# Side-chain replacements in a minibinder against a putative pre-16S rRNA nuclease

The starting design was a 93-residue helical minibinder that laid its second and third helices against a putative pre-16S rRNA nuclease from Planctomycetota. All structures and binding effects described here, however plausible, were computed rather than measured.

Target sequence: MTGRQAARWLAIDPGDKRIGVAAGSMPEGLAGPVDVVDAKPFDKAVARIIQLAAEYGAQGIVVGWPLNMDDTEGPQALDARKLAQTIAWACDLDVRLWDERLSSFTADQALKGTLTRQKRRARQDALAAAAILQDFFARNGAATAERIAKPR

Starting design: MDEEKKKLIEKVIKEMRRLLRLLYRIYNSKNYNGRNSRVAFIIYNAYELLYFLFEYLEEMENEDDDVIFLAKALVILFNYEKVLEELLKELQQ

The predicted pose of the binder on its target:
Amino acid sequence: MTGRQAARWLAIDPGDKRIGVAAGSMPEGLAGPVDVVDAKPFDKAVARIIQLAAEYGAQGIVVGWPLNMDDTEGPQALDARKLAQTIAWACDLDVRLWDERLSSFTADQALKGTLTRQKRRARQDALAAAAILQDFFARNGAATAERIAKPR
Amino acid sequence: MDEEKKKLIEKVIKEMRRLLRLLYRIYNSKNYNGRNSRVAFIIYNAYELLYFLFEYLEEMENEDDDVIFLAKALVILFNYEKVLEELLKELQQ
């Protein structure tokens, strides 16, 4: 009985400048880096994420959720929630938040650098998204993660 | 380059080689069917991960955040190896 819940997922690791993207599927439980998306302008970032989800046949999108160590939402976690809500309102996909504290390397320490440094940072961001998705699969995130409500 | 980083690089390369050997064994198994969509998906993703990691290692400079990347890479590689080992068992019946 395949298809009763979303099998193919896109993961995004939101950041101020860049959003790492990964894709994967159950039951295989593989997650691999796909791309990096410019975080600005916001509307284009959302559109690109939705386009990537369509390209990969994703039925769900999991958004990294950088909670504070005391389990509260700081500014970055609230930004992640806003991004997830915007995506959920712009498409029909299952959109979820996933606590990334164990798998997250979302801090952006890079200054503007050479093209080689930009490619290096992009790969780091994409791999971080893959780590989020792998953890999501391993801990049954499709059944346990907070689902973003659709409007109305 | 410190000794901890060198150890991580060596370990990542070792696990990449192990994943390559698993791919070779799967490709040469008697029940291998490259047109099976699940098999094709697993093979494609394993190859893409190896290429992605190879590109990073080849262009890697002496940066502090490489250690975090390498540690994440190992966690992901171990999962791929588990999936490929399971597939290989299925194909060797």

Binder residues Phe41, Ile42, Tyr80 and Val83 covered the target's strands around Ser25 to Ala31. The binder's Phe52, Phe69 and Ile76 gathered around Leu127 on a target helix, while its acidic residues paired with nearby target arginines. Each design was built from and compared with the template, the best design up to that point. Residues belong to the binder unless assigned to the target.

## The target helix and its basic flank

The first design, Phe52Asn/Asp65Glu, altered a ring lying against target Pro33, Arg123, Ala126 and Leu127, and a loop aspartate bonded to target Arg120, Arg121 and Gln124. It was less likely to bind, by the model, and was dropped. No reliable pose emerged; lost hydrophobic contact at position 52 was a plausible cause, although the replacements were not separated.

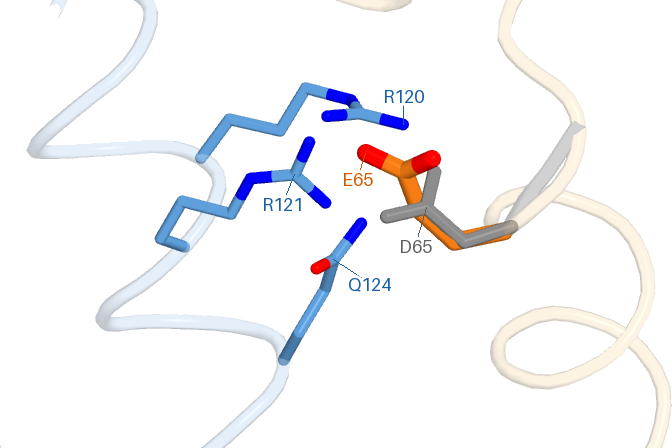
Asp65Glu overlaid on the template's pose near target Arg120, Arg121 and Gln124, with the old side chain gray, the new one orange and target residues blue. Throughout, dashed lines are the polar contacts of just the one model drawn; a bond that most other predictions lack is treated as absent in the text.

Asp66Ala/Lys72Gln removed two charges from helix 3, where Asp66 had formed a salt bridge with target Arg120 and Lys72 had touched target Phe105. A predicted gain made this the template. Ala66 only grazed target Gln124, while Gln72 settled against target Leu127 and Ala131. A neutral side chain may have suited that nonpolar patch, but either replacement could have been responsible.

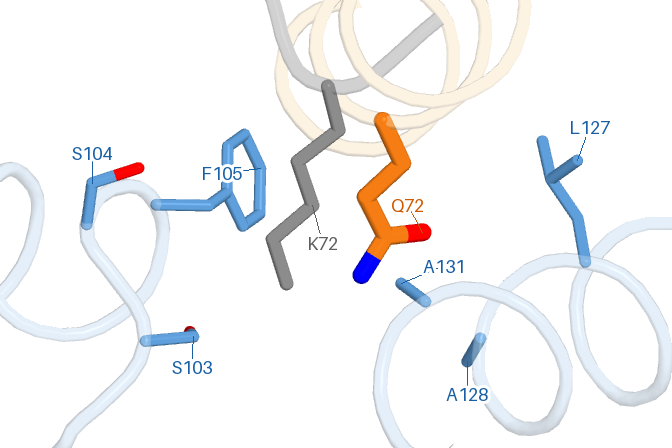
Lys72Gln with target Phe105, Leu127 and Ala131.

Phe52Gln/Glu55Tyr changed the ring between target Pro33 and Leu127, along with a glutamate paired with target Arg123. The combination was computed to be unfavorable and was set aside. Gln52 retained target Pro33 and hydrogen-bonded to Arg123 but left Ala126 and Leu127, while Tyr55 met the same arginine without a charge. The new hydrogen bond apparently could not repay the lost packing and salt bridge.

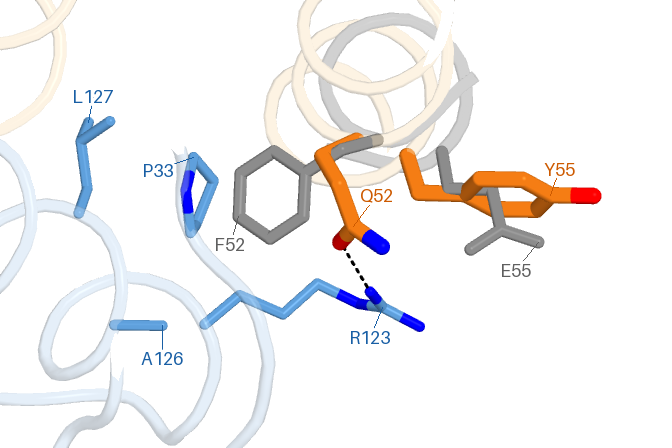
Phe52Gln/Glu55Tyr with target Pro33, Arg123, Ala126 and Leu127.

Glu61Asp/Ile76Trp shortened the partner of target Arg121 and enlarged a residue resting on target Leu127 and Ala130. The predicted loss was large, and the template stood. The binder could not be placed reliably, perhaps because tryptophan crowded the target helix, though the shorter acid may have contributed.

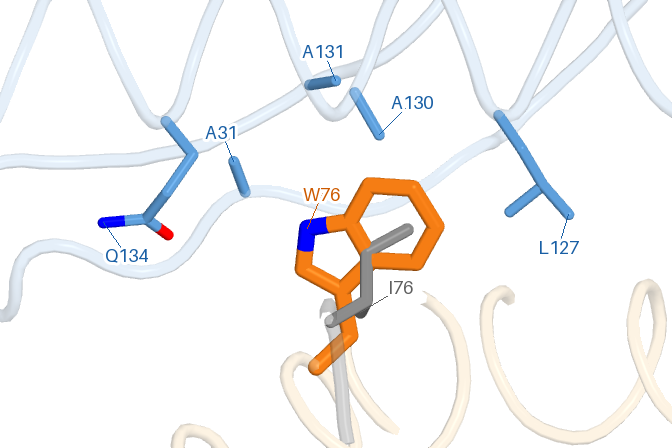
Ile76Trp with target Leu127, Ala130, Ala131 and Gln134.

In Leu49Phe/Ala71Gly, the leucine had touched target Pro33 and the alanine had no consistent partner. Predicted binding was essentially unchanged, and neither replacement was kept. Phe49 additionally reached target Leu127, but Phe52 lost target Ala126 and Tyr56 lost target Gln124, suggesting an even trade.

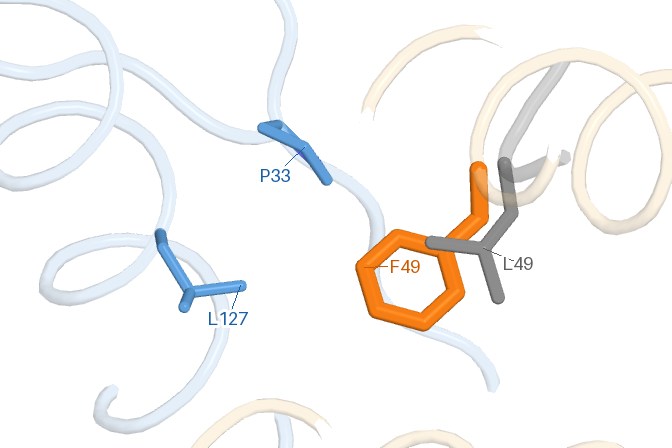
Leu49Phe with target Pro33 and Leu127.

Glu59Asp/Asp65Ser shortened a glutamate bonded to target Arg121 and Arg123 and neutralized an aspartate that now met target Gln118. The design was discarded after a predicted loss. Both new residues made only marginal contact, so reach probably mattered along this flank.

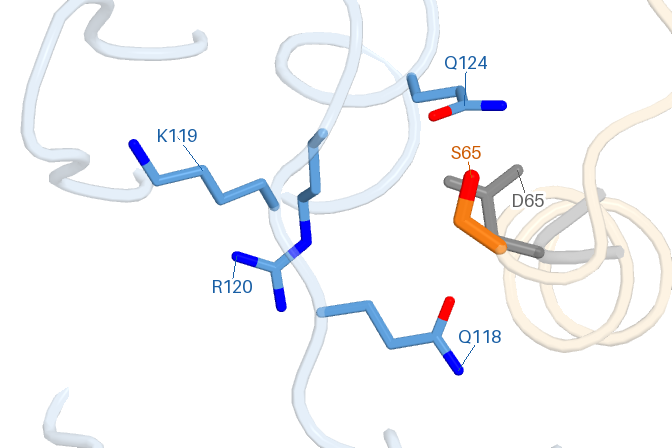
Asp65Ser with target Gln118, Lys119, Arg120 and Gln124.

## The contact face of binder helix 3

Ile68Tyr/Tyr80Leu changed an isoleucine with no regular partner and a tyrosine that lay on target Leu30 and Ala31, hydrogen-bonding to the latter's backbone. By the model, this design was less likely to bind, and it was not retained. Tyr68 found target Ala107 and Leu111, but Leu80 scarcely reached target Leu30, which Ile42 and Val83 also lost. Loosening at the strand seemingly outweighed the new contacts.

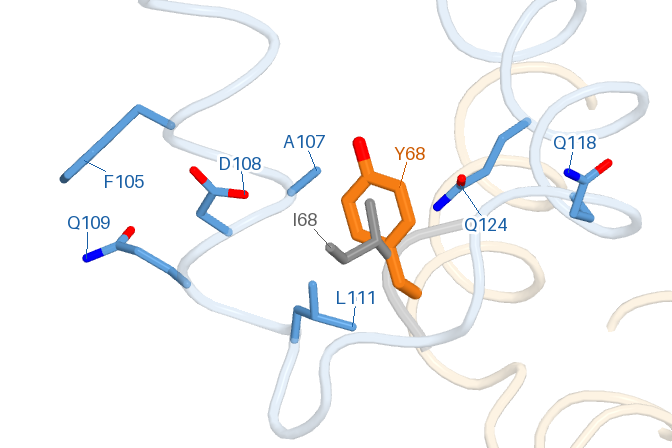
Ile68Tyr with target Phe105, Ala107, Asp108 and Leu111.

Ala73Pro/Tyr80Asp replaced the same tyrosine and an alanine that brushed target Leu127. It was computed to be strongly unfavorable and was rejected. No dependable pose was available to show why, but proline tends to break helices, and aspartate would offer little to a nonpolar strand surface.

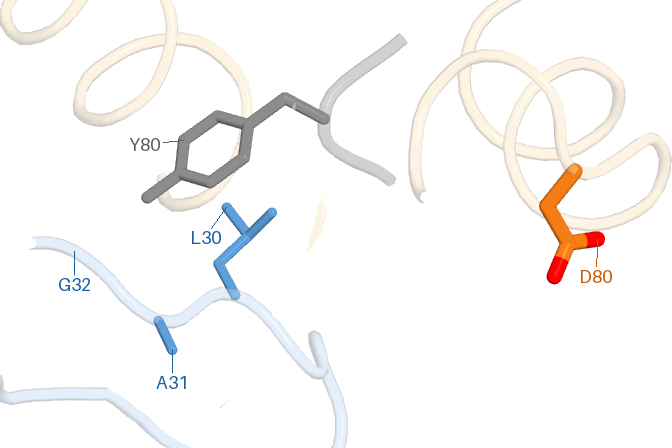
Tyr80Asp overlaid on the template's pose beside target Leu30, Ala31 and Gly32.

Phe69Gly removed a ring that leaned on target Arg120 and Gln124. The prediction hardly moved, and the template kept phenylalanine. Gly69 only skimmed target Gln124 and Leu127, suggesting that the ring had offered little net benefit in this pose.

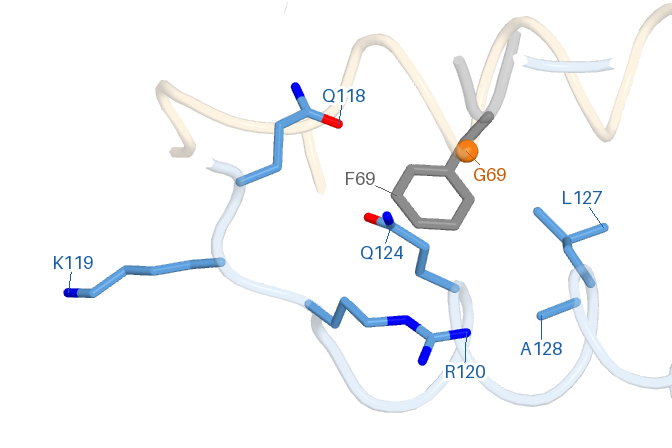
Phe69Gly with target Arg120, Gln124 and Leu127.

Gln72Glu put a charge on the residue adjoining target Leu127 and Ala131. Its computed effect was neutral, so glutamine stayed. Glu72 instead contacted target Ala128 and hydrogen-bonded to its backbone, possibly offsetting the contacts given up.

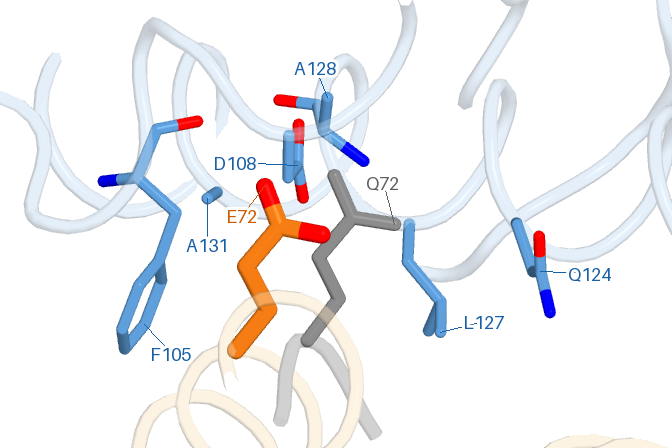
Gln72Glu with target Leu127, Ala128 and Ala131.

Phe69Glu/Ile76Met altered the ring beside target Arg120 and Gln124 and the isoleucine on target Leu127 and Ala130. A large predicted loss ruled it out, and no convincing pose remained. Since this template had tolerated losing the ring, either the added charge or the loss of isoleucine's compact, branched shape was a likelier cause.

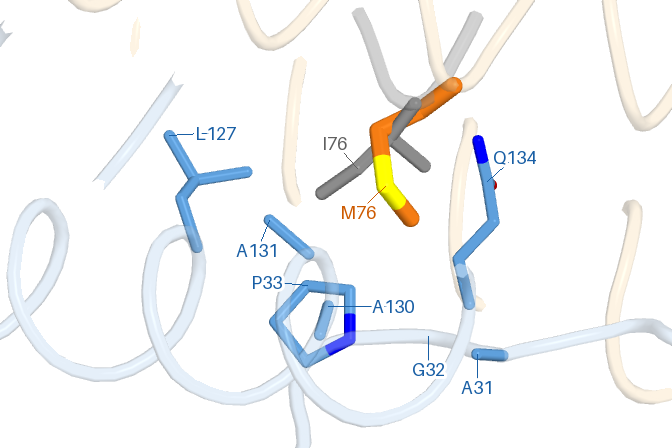
Ile76Met with target Pro33, Leu127, Ala130 and Ala131.

## Binder helix 2 and the target strands

Phe52Leu alone placed a smaller hydrophobic residue where the ring had met target Pro33, Arg123, Ala126 and Leu127. The model rated it less likely to bind, and it was abandoned. The absence of a well-defined pose suggested that hydrophobicity was insufficient without the ring's size and flat shape.

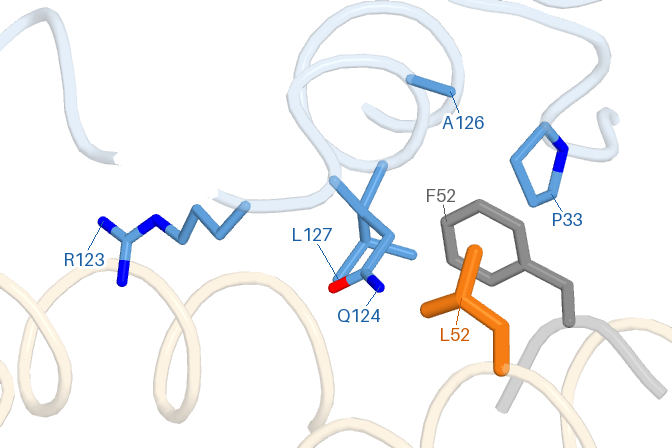
Phe52Leu with target Pro33, Arg123, Ala126 and Leu127.

Asn45Ile replaced a polar residue in glancing contact with target Leu30. The predicted gain was large, and this design became the template. Ile45 nestled against that leucine and the binder shifted, bringing Ser37, Phe41 and Tyr44 to target Arg8, Gly24 and Tyr56, respectively, while Ile76 left target Ala130. Matching leucine with a nonpolar partner probably improved seating across the strands.

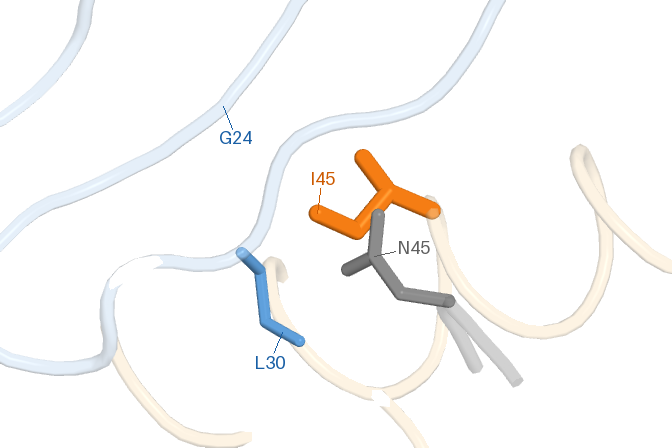
Asn45Ile with target Gly24 and Leu30.

Phe52Ile/Phe69Gly removed two rings: Phe52 had kept its partners, whereas Phe69 now touched target Phe105, Leu115, Arg120, Gln124 and Leu127. The pair was computed to be highly unfavorable and was not adopted. Ile52 gained target Val34 but lost Ala126 and Leu127, and Gly69 made little contact. Both replacements probably uncovered the target helix, although their shares could not be separated.

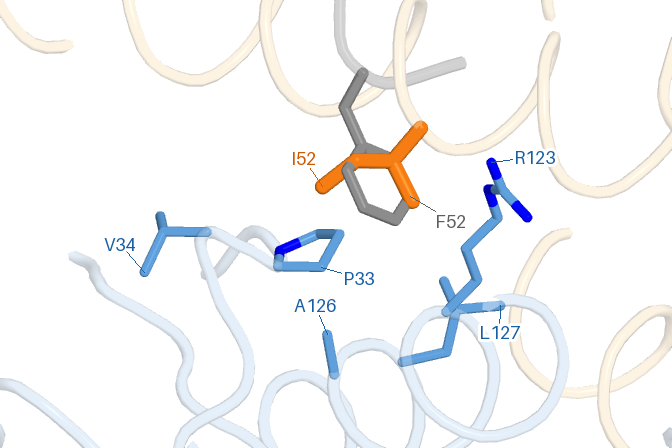
Phe52Ile with target Pro33, Val34, Arg123, Ala126 and Leu127.

## The binder loop and its flanking helices

Tyr56Phe/Glu63Asp removed the hydroxyl from a ring touching target Arg123 and shortened a loop residue hydrogen-bonded to target Gln124. The resulting design was more likely to bind, by the model, and took over as template. Phe56 added target Leu127, while Asp63 kept the hydrogen bond and formed a salt bridge with target Arg121. Better nonpolar burial, charge pairing or both could have explained the gain.

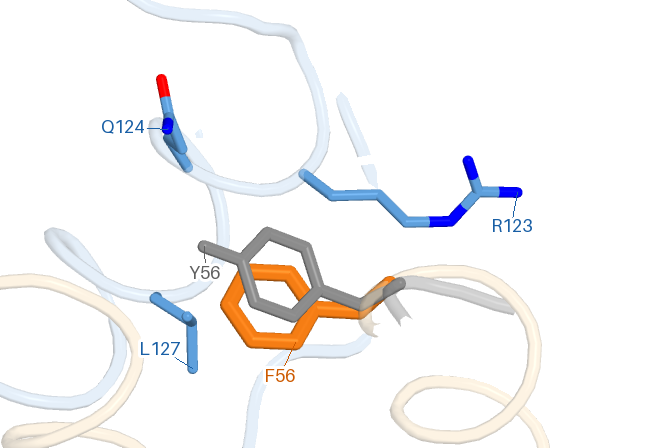
Tyr56Phe with target Arg123, Gln124 and Leu127.

Phe41Met/Asp63Tyr exchanged a ring spanning target Arg8, Gly24 and Ser25 and the aspartate bonded to target Arg121 and Gln124. A large predicted loss left the template in place. Met41 retained only target Ser25, and Tyr63 touched the aspartate's partners without its polar bonds. The interface had probably weakened at both sites.

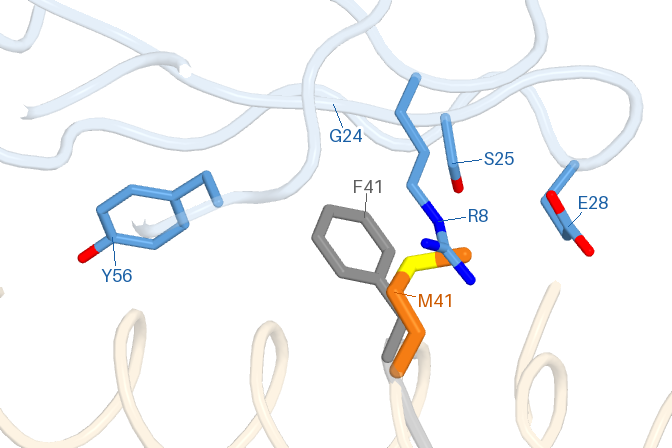
Phe41Met with target Arg8, Gly24 and Ser25.

Ile68Lys introduced a positive charge where isoleucine had rested against target Asp108. It was computed to be strongly unfavorable and was not kept. Lys68 lay against target Leu115 instead of pairing with the aspartate, and Phe69 and Gln72 both lost target Phe105. The long, charged side chain may have disturbed the neighboring packing.

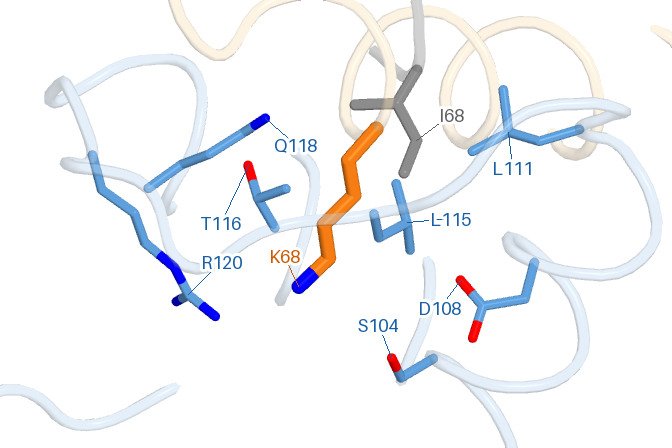
Ile68Lys with target Asp108, Leu111 and Leu115.

Phe69Gly was tested alone again, now on a template whose ring contacted target Phe105, Arg120, Gln124 and Leu127. This time it brought a large predicted loss and was discarded. Glycine hardly reached the target, the pose shifted, and Met60 and Asp63 lost their interactions with target Gln124. The ring had apparently become important once it was more fully surrounded.

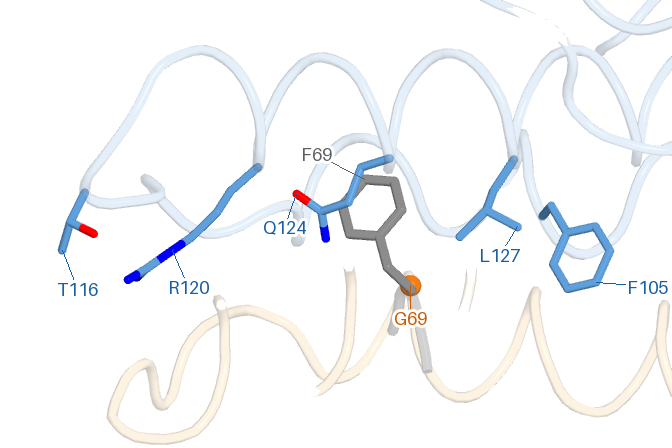
Phe69Gly with target Phe105, Arg120, Gln124 and Leu127.

## The interface as a whole

The best design carried Asn45Ile/Tyr56Phe/Glu63Asp/Asp66Ala/Lys72Gln and was, by the model, far more likely to bind than the starting design.

Final sequence: MDEEKKKLIEKVIKEMRRLLRLLYRIYNSKNYNGRNSRVAFIIYIAYELLYFLFEFLEEMENDDDAVIFLAQALVILFNYEKVLEELLKELQQ

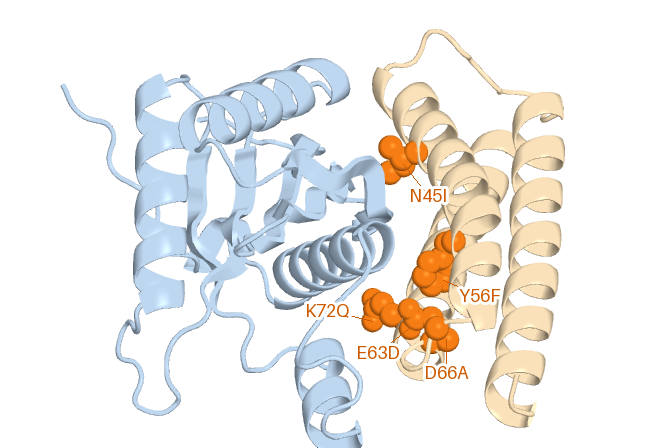
The final complex, with the target pale blue, the binder pale orange and side chains that differ from the start as orange spheres.

The predictions favored a nonpolar binder face extending from target Leu30 and Pro33 to Leu127 and Phe105. Single replacements gave the clearest support for isoleucine at 45, phenylalanine at 52 and, in the later pose, phenylalanine at 69 and isoleucine over lysine at 68. Paired replacements suggested, less certainly, aromatic rings at 41, 56 and 80, isoleucine at 76 in the earlier pose, and acids at 55, 59 and 63 of suitable length to meet target Arg123 and Arg121.

The predictions disfavored polar or aliphatic residues at 52, and designs that gave up those salt bridges or put proline within helix 3. They also cautioned against treating a tolerated replacement as permanently safe, since a ring that was dispensable on one template was costly to remove from a later one.